Nanobody variants against a large polyvalent protein associated domain-containing protein

The target was a large polyvalent protein associated domain-containing protein from Eubacteriales.

Target sequence: MIGRKDILSIPYLKKTAFTGSYEGLRFRFAVVKKEVLPDGEQGKEIQLLEVTAWEGPYGFDATPEEKKQRLEMDFSEEGIQKGIDWLNELWNQEPKRWIAAKSNW

Starting nanobody, numbered sequentially like the target: EVQLLESGGGEVQPGGSLRLSCAASGFTVSRASLSWYRQAPGKQREWVSTILPSGFTLYAESVKGRFTISRDNAKNTLYLQMSSLRAEDTAVYYCAASLDTNYVSLGDSALGYDYWGQGTLVTVKP

Modelled complex:
């Protein structure tokens, strides 16, 4: 299973996206900036953690957007762990799907 | 037409329990990402919990271990079971839905949720 030690630290994620894989599941952790307009505020920009999953073997840029699944959350250690838990759940629900993506050479 | 209708709010003593319901129409709850949000007077909206189409659940740290999100696909209804309630849980609670199968938003920004209920008030007495 994917663990916290497999993902880069918060200081690294602030500077650059991180991609990895687990048994045919490819994933990316990235900080994205979004403009939000909560009540009483205008033009506020926040940083969010975007976690993306897709079937291998290709990288993020080579994979069509319609084949990607995304989870977006607050950028924090708790957010990173929620992303990890989500990736492990995706894999655990369909292990044959991901293993087949690993084996297609 | 998509509609969400919350119910089950009310007044409760600290340590008490409530179950909130969110009746959905116009879509099937098992195909949606469904969330509970809350907003206390004078505060920003806060993400509480999400259940994904897969059935996977996620919780804000402030409610983890005390709240349980669930759904009943036969009744097309989302639930939030709240226990060990505290004064800081006092808020209007909203259910929200996203029908996008490729994007899920968690956290206070609430991006990507196109459908919202009107809210149900939960008051935890001091």
């Amino acid at each position: 299973m994917i663990g916290r030690k497999d993902i880069l630290s918060i200081p690294y994620l602030k500077k650059t996206a991180f991609t990895g894989s687990y048994e045919g599941l490819r994933f990316r952790f990235a900080v994205v900036k979004k403009e939000v307009l909560p009540d009483g505020e205008q033009g506020k920009e926040i940083q969010l953690l975007e976690v993306t999953a897709w079937e291998g073997p290709y990288g993020f840029d080579a994979t069509p957007e319609e084949k990607k699944q995304r989870l977006e959350m607050d950028f924090s250690e708790e957010g990173i762990q929620k992303g990890i838990d989500w990736l492990n759940e995706l894999w655990n629900q369909e292990p044959k799907r991901w293993i087949a993506a690993k084996s297609n050479w | 037409e998509v509609q969400l209708l919350e119910s089950g709010g009310g007044e409760v003593q600290p340590g008490g329990s409530l179950r909130l319901s969110c009746a959905a129409s116009g879509f099937t709850v098992s195909r949606a990402s469904l969330s509970w949000y809350r907003q206390a007077p004078g505060k920003q909206r806060e993400w509480v919990s999400t259940i994904l189409p897969s059935g996977f659940t996620l919780y804000a740290e402030s409610v983890k271990g005390r709240f349980t999100i669930s759904r009943d696909n036969a009744k097309n209804t989302l639930y939030l079971q709240m226990s060990s309630l505290r004064a800081e849980d006092t808020a209007v609670y909203y259910c929200a839905a996203s029908l996008d199968t490729n994007y899920v938003s968690l956290g206070d920004s609430a991006l990507g949720y196109d459908y919202w209920g009107q809210g149900t008030l939960v008051t935890v007495k001091p």

All structures and binding outcomes described here came from computation, and none was measured.

The first mutant was F56N, in CDR2 of the binder, where F56 lay against the target's helical residues D85, W86 and E89. Due to F56N, the predicted interaction was undermined, and the starting design remained the template. The mutant could not be placed reliably on the target. A small polar amide probably could not replace the ring's broad contact with the helix.

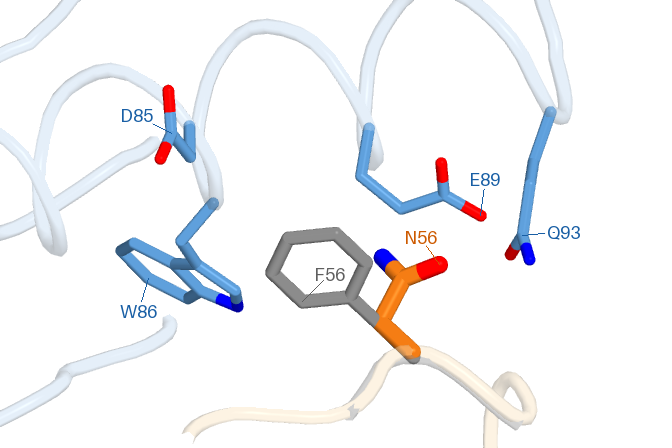
F56N laid onto the template's pose, with the old side chain gray, the new one orange and target D85, W86, E89 and Q93 blue. These views use one predicted model apiece and draw its polar contacts as dashes; the description keeps to bonds found in a majority of the models.

Y103F removed the hydroxyl from a CDR3 tyrosine that touched target E72 and hydrogen-bonded to it. With this substitution, the complex was predicted to form more readily, and the mutant became the template. F103 lost the hydrogen bond but rested on both R70 and E72, while the backbone of binder Y59 gained a hydrogen bond to target K82. The hydroxyl thus appeared dispensable.

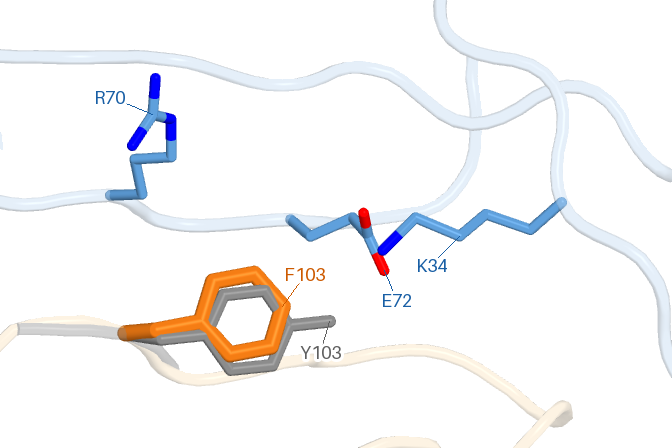
Y103F with target K34, R70 and E72.

The L58Q mutant, built from the new template, changed a CDR2 leucine that leaned on target K82. It was modelled as by far the weaker binder and was dropped. No dependable pose emerged, but the hydrocarbon part of the lysine may have needed a nonpolar neighbor.

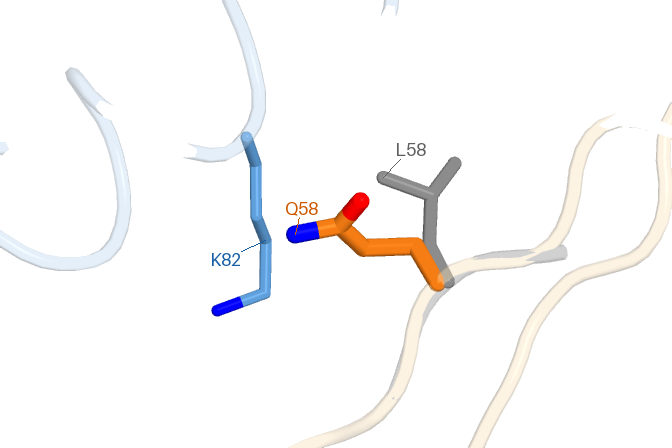
L58Q laid onto the template's pose, beside target K82.

L106Y altered a CDR3 leucine that contacted target L71 and M73 and shared a backbone hydrogen bond with E72. Predicted affinity afterward stood far below that of the template, which was kept. The mutant's binding geometry was uncertain. Tyrosine was probably too large for this hydrophobic site.

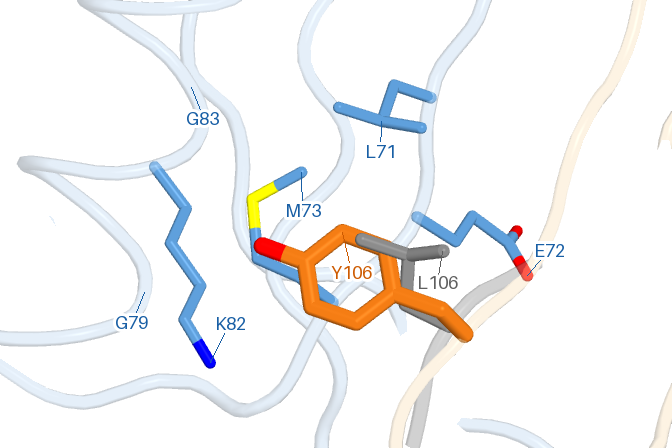
L106Y among target L71, E72, M73 and K82.

L106I exchanged the same leucine, seated on target L71 and M73, for its isomer. When it was introduced, we saw tighter predicted binding, and it was carried forward. I106 preserved the leucine's contacts, including the backbone bond to E72, and also reached target K82. The site seemed to suit an aliphatic group of this size, and β-branching may have favored the extended backbone needed for strand pairing.

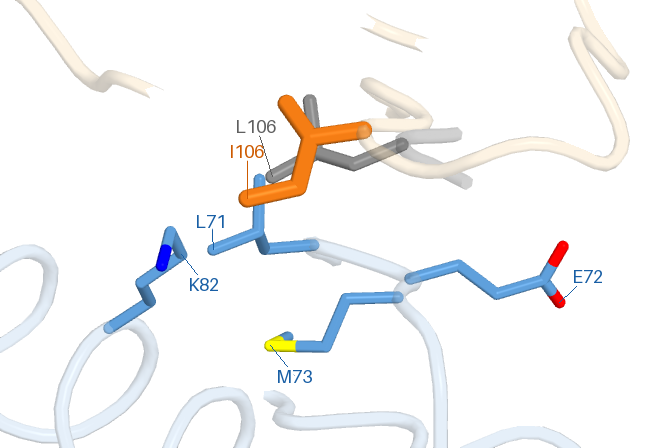
L106I with target L71, E72, M73 and K82.

Y59F/G107R/S109T changed one CDR2 and two CDR3 residues. The Y59 backbone had bonded to target K82, while G107 grazed target D74 and S109 grazed I46 and L48. Due to these substitutions, the modelled interaction was severely undermined, and none was retained. There was no trustworthy pose to inspect. Arginine in place of glycine could have crowded the loop, but the effects could not be separated.

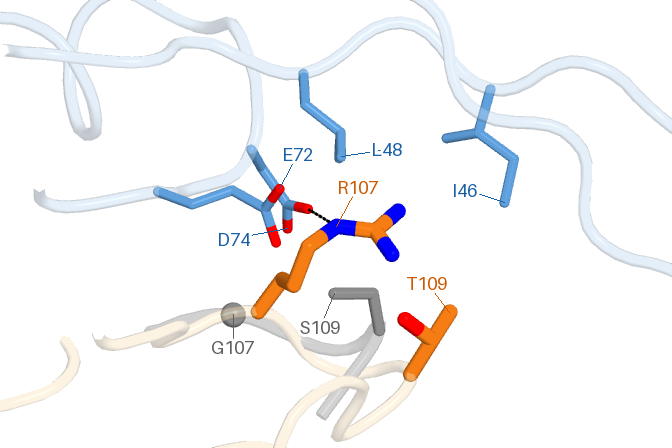
G107R and S109T with target I46, L48, E72 and D74.

D108Y replaced a CDR3 aspartate that sat near the like charge of target D74. Once the binder underwent this change, the complex was expected to form less readily, so D108 stayed. Y108 only brushed D74, and although binder F103 regained an intermittent contact with target R70, binder I106 lost its contact with L71. Poorer seating of the loop may have outweighed any relief of repulsion.

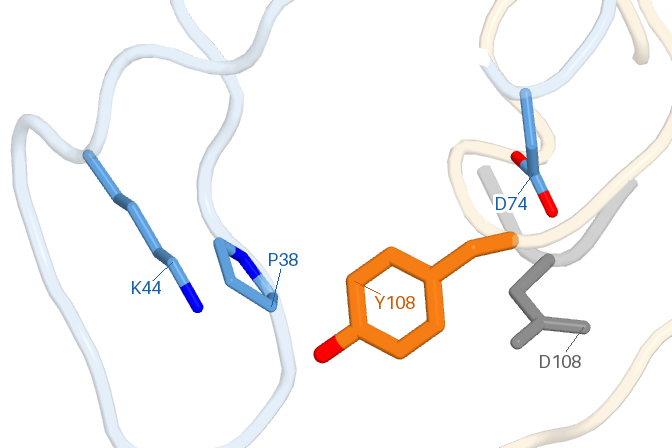
D108Y with target P38, K44 and D74.

The S54M mutant was built at a CDR2 serine that made only marginal contact with target Q93. It was a much weaker binder than the template in the prediction and was set aside. No reliable complex was obtained, and the serine's slight contact did not explain so large a loss. A long nonpolar side chain may have fitted badly there.

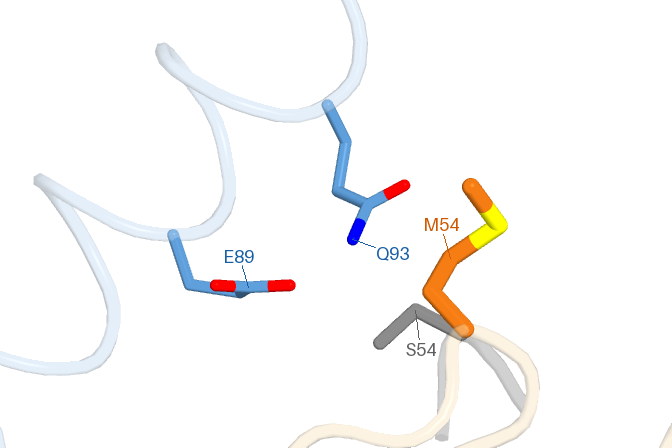
S54M laid onto the template's pose, near target E89 and Q93.

G107S added a small side chain to the CDR3 glycine that skimmed target D74. Computed affinity stood above that of the template, and this mutant took its place. S107 settled against target M73, and binder N102 gained a hydrogen bond to the backbone of target E66. Serine plausibly filled a small gap while making the loop less flexible.

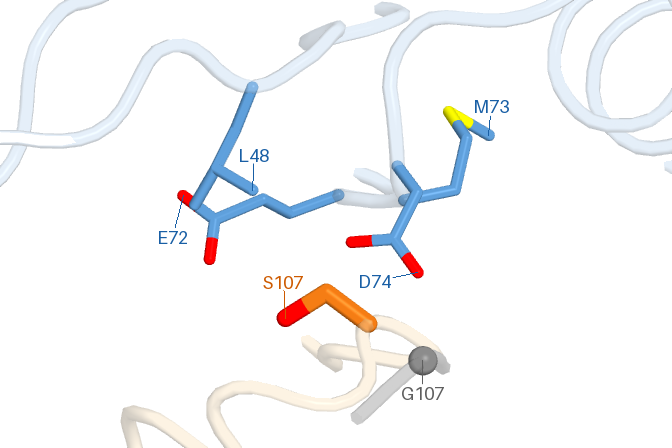
G107S with target L48, E72, M73 and D74.

Y59T shortened the CDR2 residue whose backbone bonded to target K82. On introducing it, we saw roughly steady predicted binding, and the template was unchanged. T59 made the same bond, which probably explained why the ring mattered little. Elsewhere, binder E61 gained a backbone hydrogen bond to target E78 but neared its like charge, binder S107 bonded to target D74, and the N102 bond to E66 disappeared.

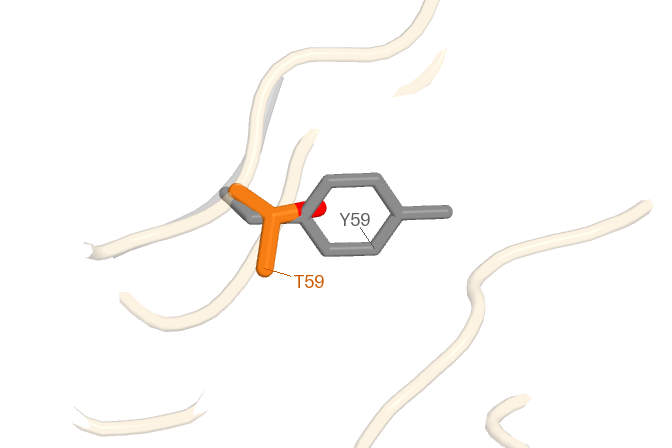
Y59T, with no target residue near enough to be drawn.

S105Y put an aromatic ring on a CDR3 position that had scarcely met target E72. Due to this substitution, the computed interaction was greatly undermined, and serine was kept. Y105 lay against E72, binder F103 touched target R70, and S107 bonded to target D74, while N102 lost its bond to E66. These contacts did not account for the drop, since Y59T had lost the same bond at no evident cost.

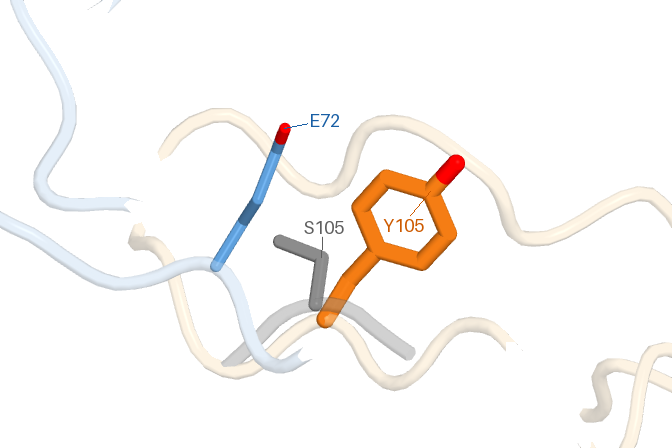
S105Y beside target E72.

F103Y returned the hydroxyl to the CDR3 ring, which in this template rested on target E72 alone. With the reversion, the complex was predicted to form about as readily, and F103 stayed. Y103 kept the contact and recovered the hydrogen bond to E72. The earlier advantage of phenylalanine may therefore have depended on the surrounding loop sequence.

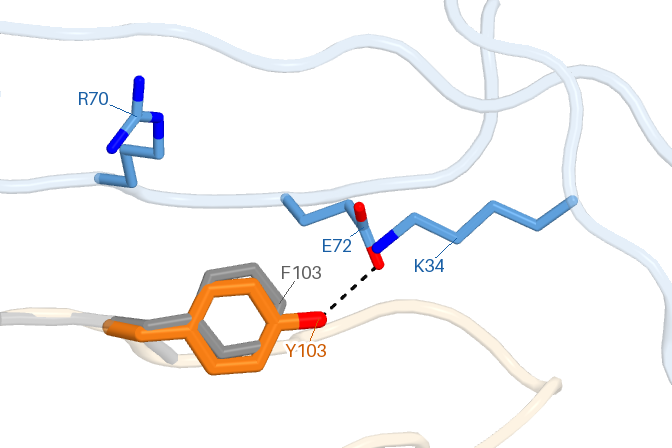
F103Y with target K34, R70 and E72.

The S33A/L52F/A110G mutant was built from the template with one change in each CDR. L52 had lightly touched target W86, whereas S33 and A110 had no consistent partner on the target. It was predicted to be the stronger binder, and all three substitutions were carried forward. F52 pressed against target L71 and W86, while A33 and G110 still made no steady contact. Binder F103 regained target R70, but L58 lost its contact with K82 and N102 its bond to E66. A ring bridging the target's strand and helix was a plausible source of the gain, though L52F was not tested alone.

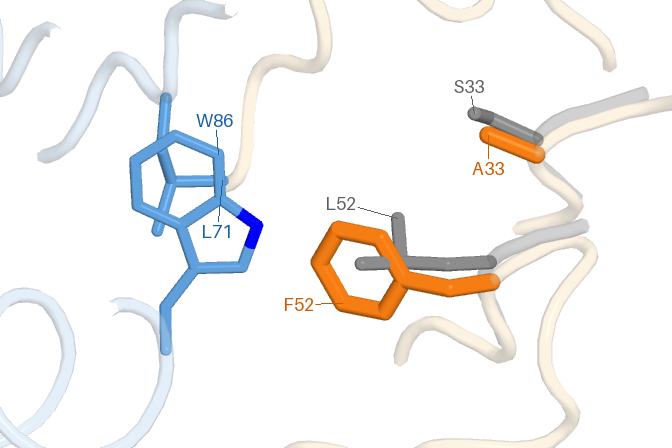
L52F and S33A with target L71 and W86.

F103Y was then made in this template, where F103 contacted both target R70 and E72. Predicted affinity stood about level with that of the template, which was retained. Y103 touched and hydrogen-bonded to E72 but left R70, and binder S105 lost a hydrogen bond that it had been making to E72. The gains and losses apparently cancelled.

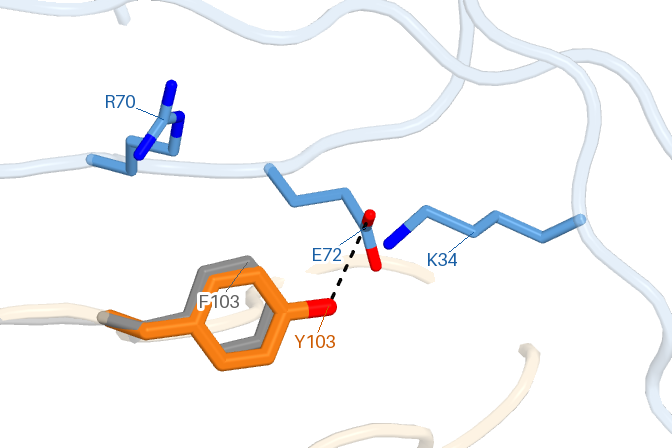
F103Y beside target K34, R70 and E72.

S54N placed an amide at the CDR2 serine on the fringe of target Q93. With it introduced, we saw essentially steady binding in the model, and S54 was kept. N54 lay against Q93 and hydrogen-bonded to it through both backbone and side chain. These bonds may only have repaid the cost of displacing water, although a polar group was tolerated far better than methionine had been.

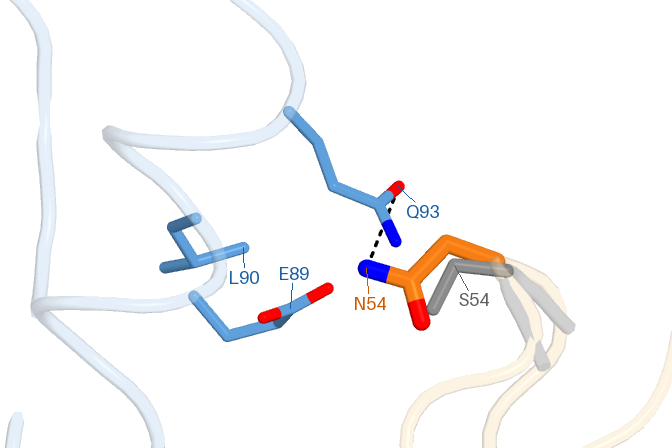
S54N with target E89, L90 and Q93.

F52L/S54T/F103I changed the binder rings lying on target L71 and W86 and on R70 and E72, along with the serine near Q93. Due to this combination, the predicted interaction was undermined, and the template stood. L52 only grazed W86, T54 had no steady contact, and I103 still touched R70 and E72. Binder L58 regained target K82, and S105 lost its bond to E72. Reduced packing at position 52 was a likely contributor, but the other substitutions could not be excluded.

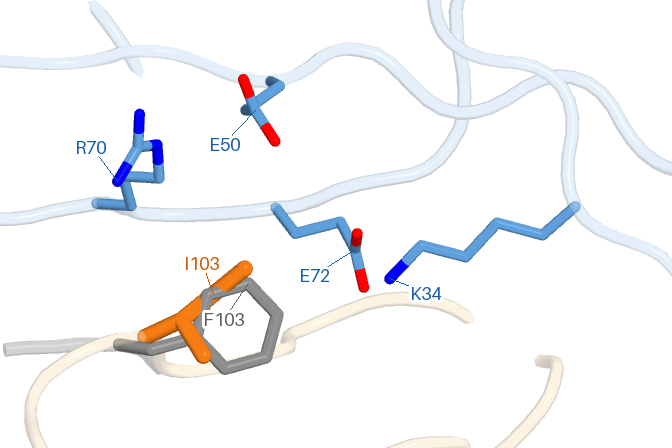
F103I with target K34, E50, R70 and E72.

The best design overall carried S33A/L52F/Y103F/L106I/G107S/A110G. Its predicted binding ranked far above that of the start, and its interface was modelled with confidence.

Best design sequence: EVQLLESGGGEVQPGGSLRLSCAASGFTVSRAALSWYRQAPGKQREWVSTIFPSGFTLYAESVKGRFTISRDNAKNTLYLQMSSLRAEDTAVYYCAASLDTNFVSISDSGLGYDYWGQGTLVTVKP

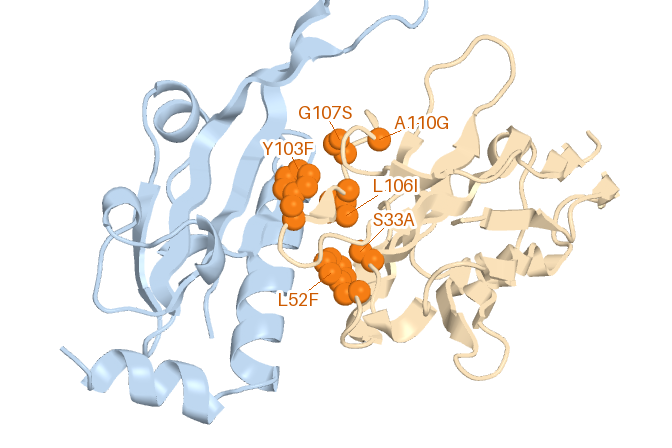
The whole final complex, with the target pale blue, the binder pale orange and the side chains that differ from the start as orange spheres.

Taken together, the predictions favored a binder that engaged both the target's R70–M73 strand and its neighboring helix. In CDR3, N102, V104 and I106 paired backbone to backbone with target R70 and E72, V104 covered L71, and L111 rested on K34. Position 106 did best with isoleucine against target L71, M73 and K82. Serine suited binder positions 105 and 107, and position 103 accepted either phenylalanine or tyrosine in the later templates.

Along the helix, the predictions favored phenylalanine at binder position 56 over target D85, W86 and E89, and probably another at 52 between L71 and W86. Target K82 was held by framework W47, a salt bridge from E61 and the backbone of position 59, with leucine preferred to glutamine at 58. The changes to avoid were polar amides at binder positions 56 and 58, tyrosine at 105, 106 or 108, and methionine at 54. Extra hydrogen bonds or the removal of a like-charge pair did not in themselves improve predicted binding.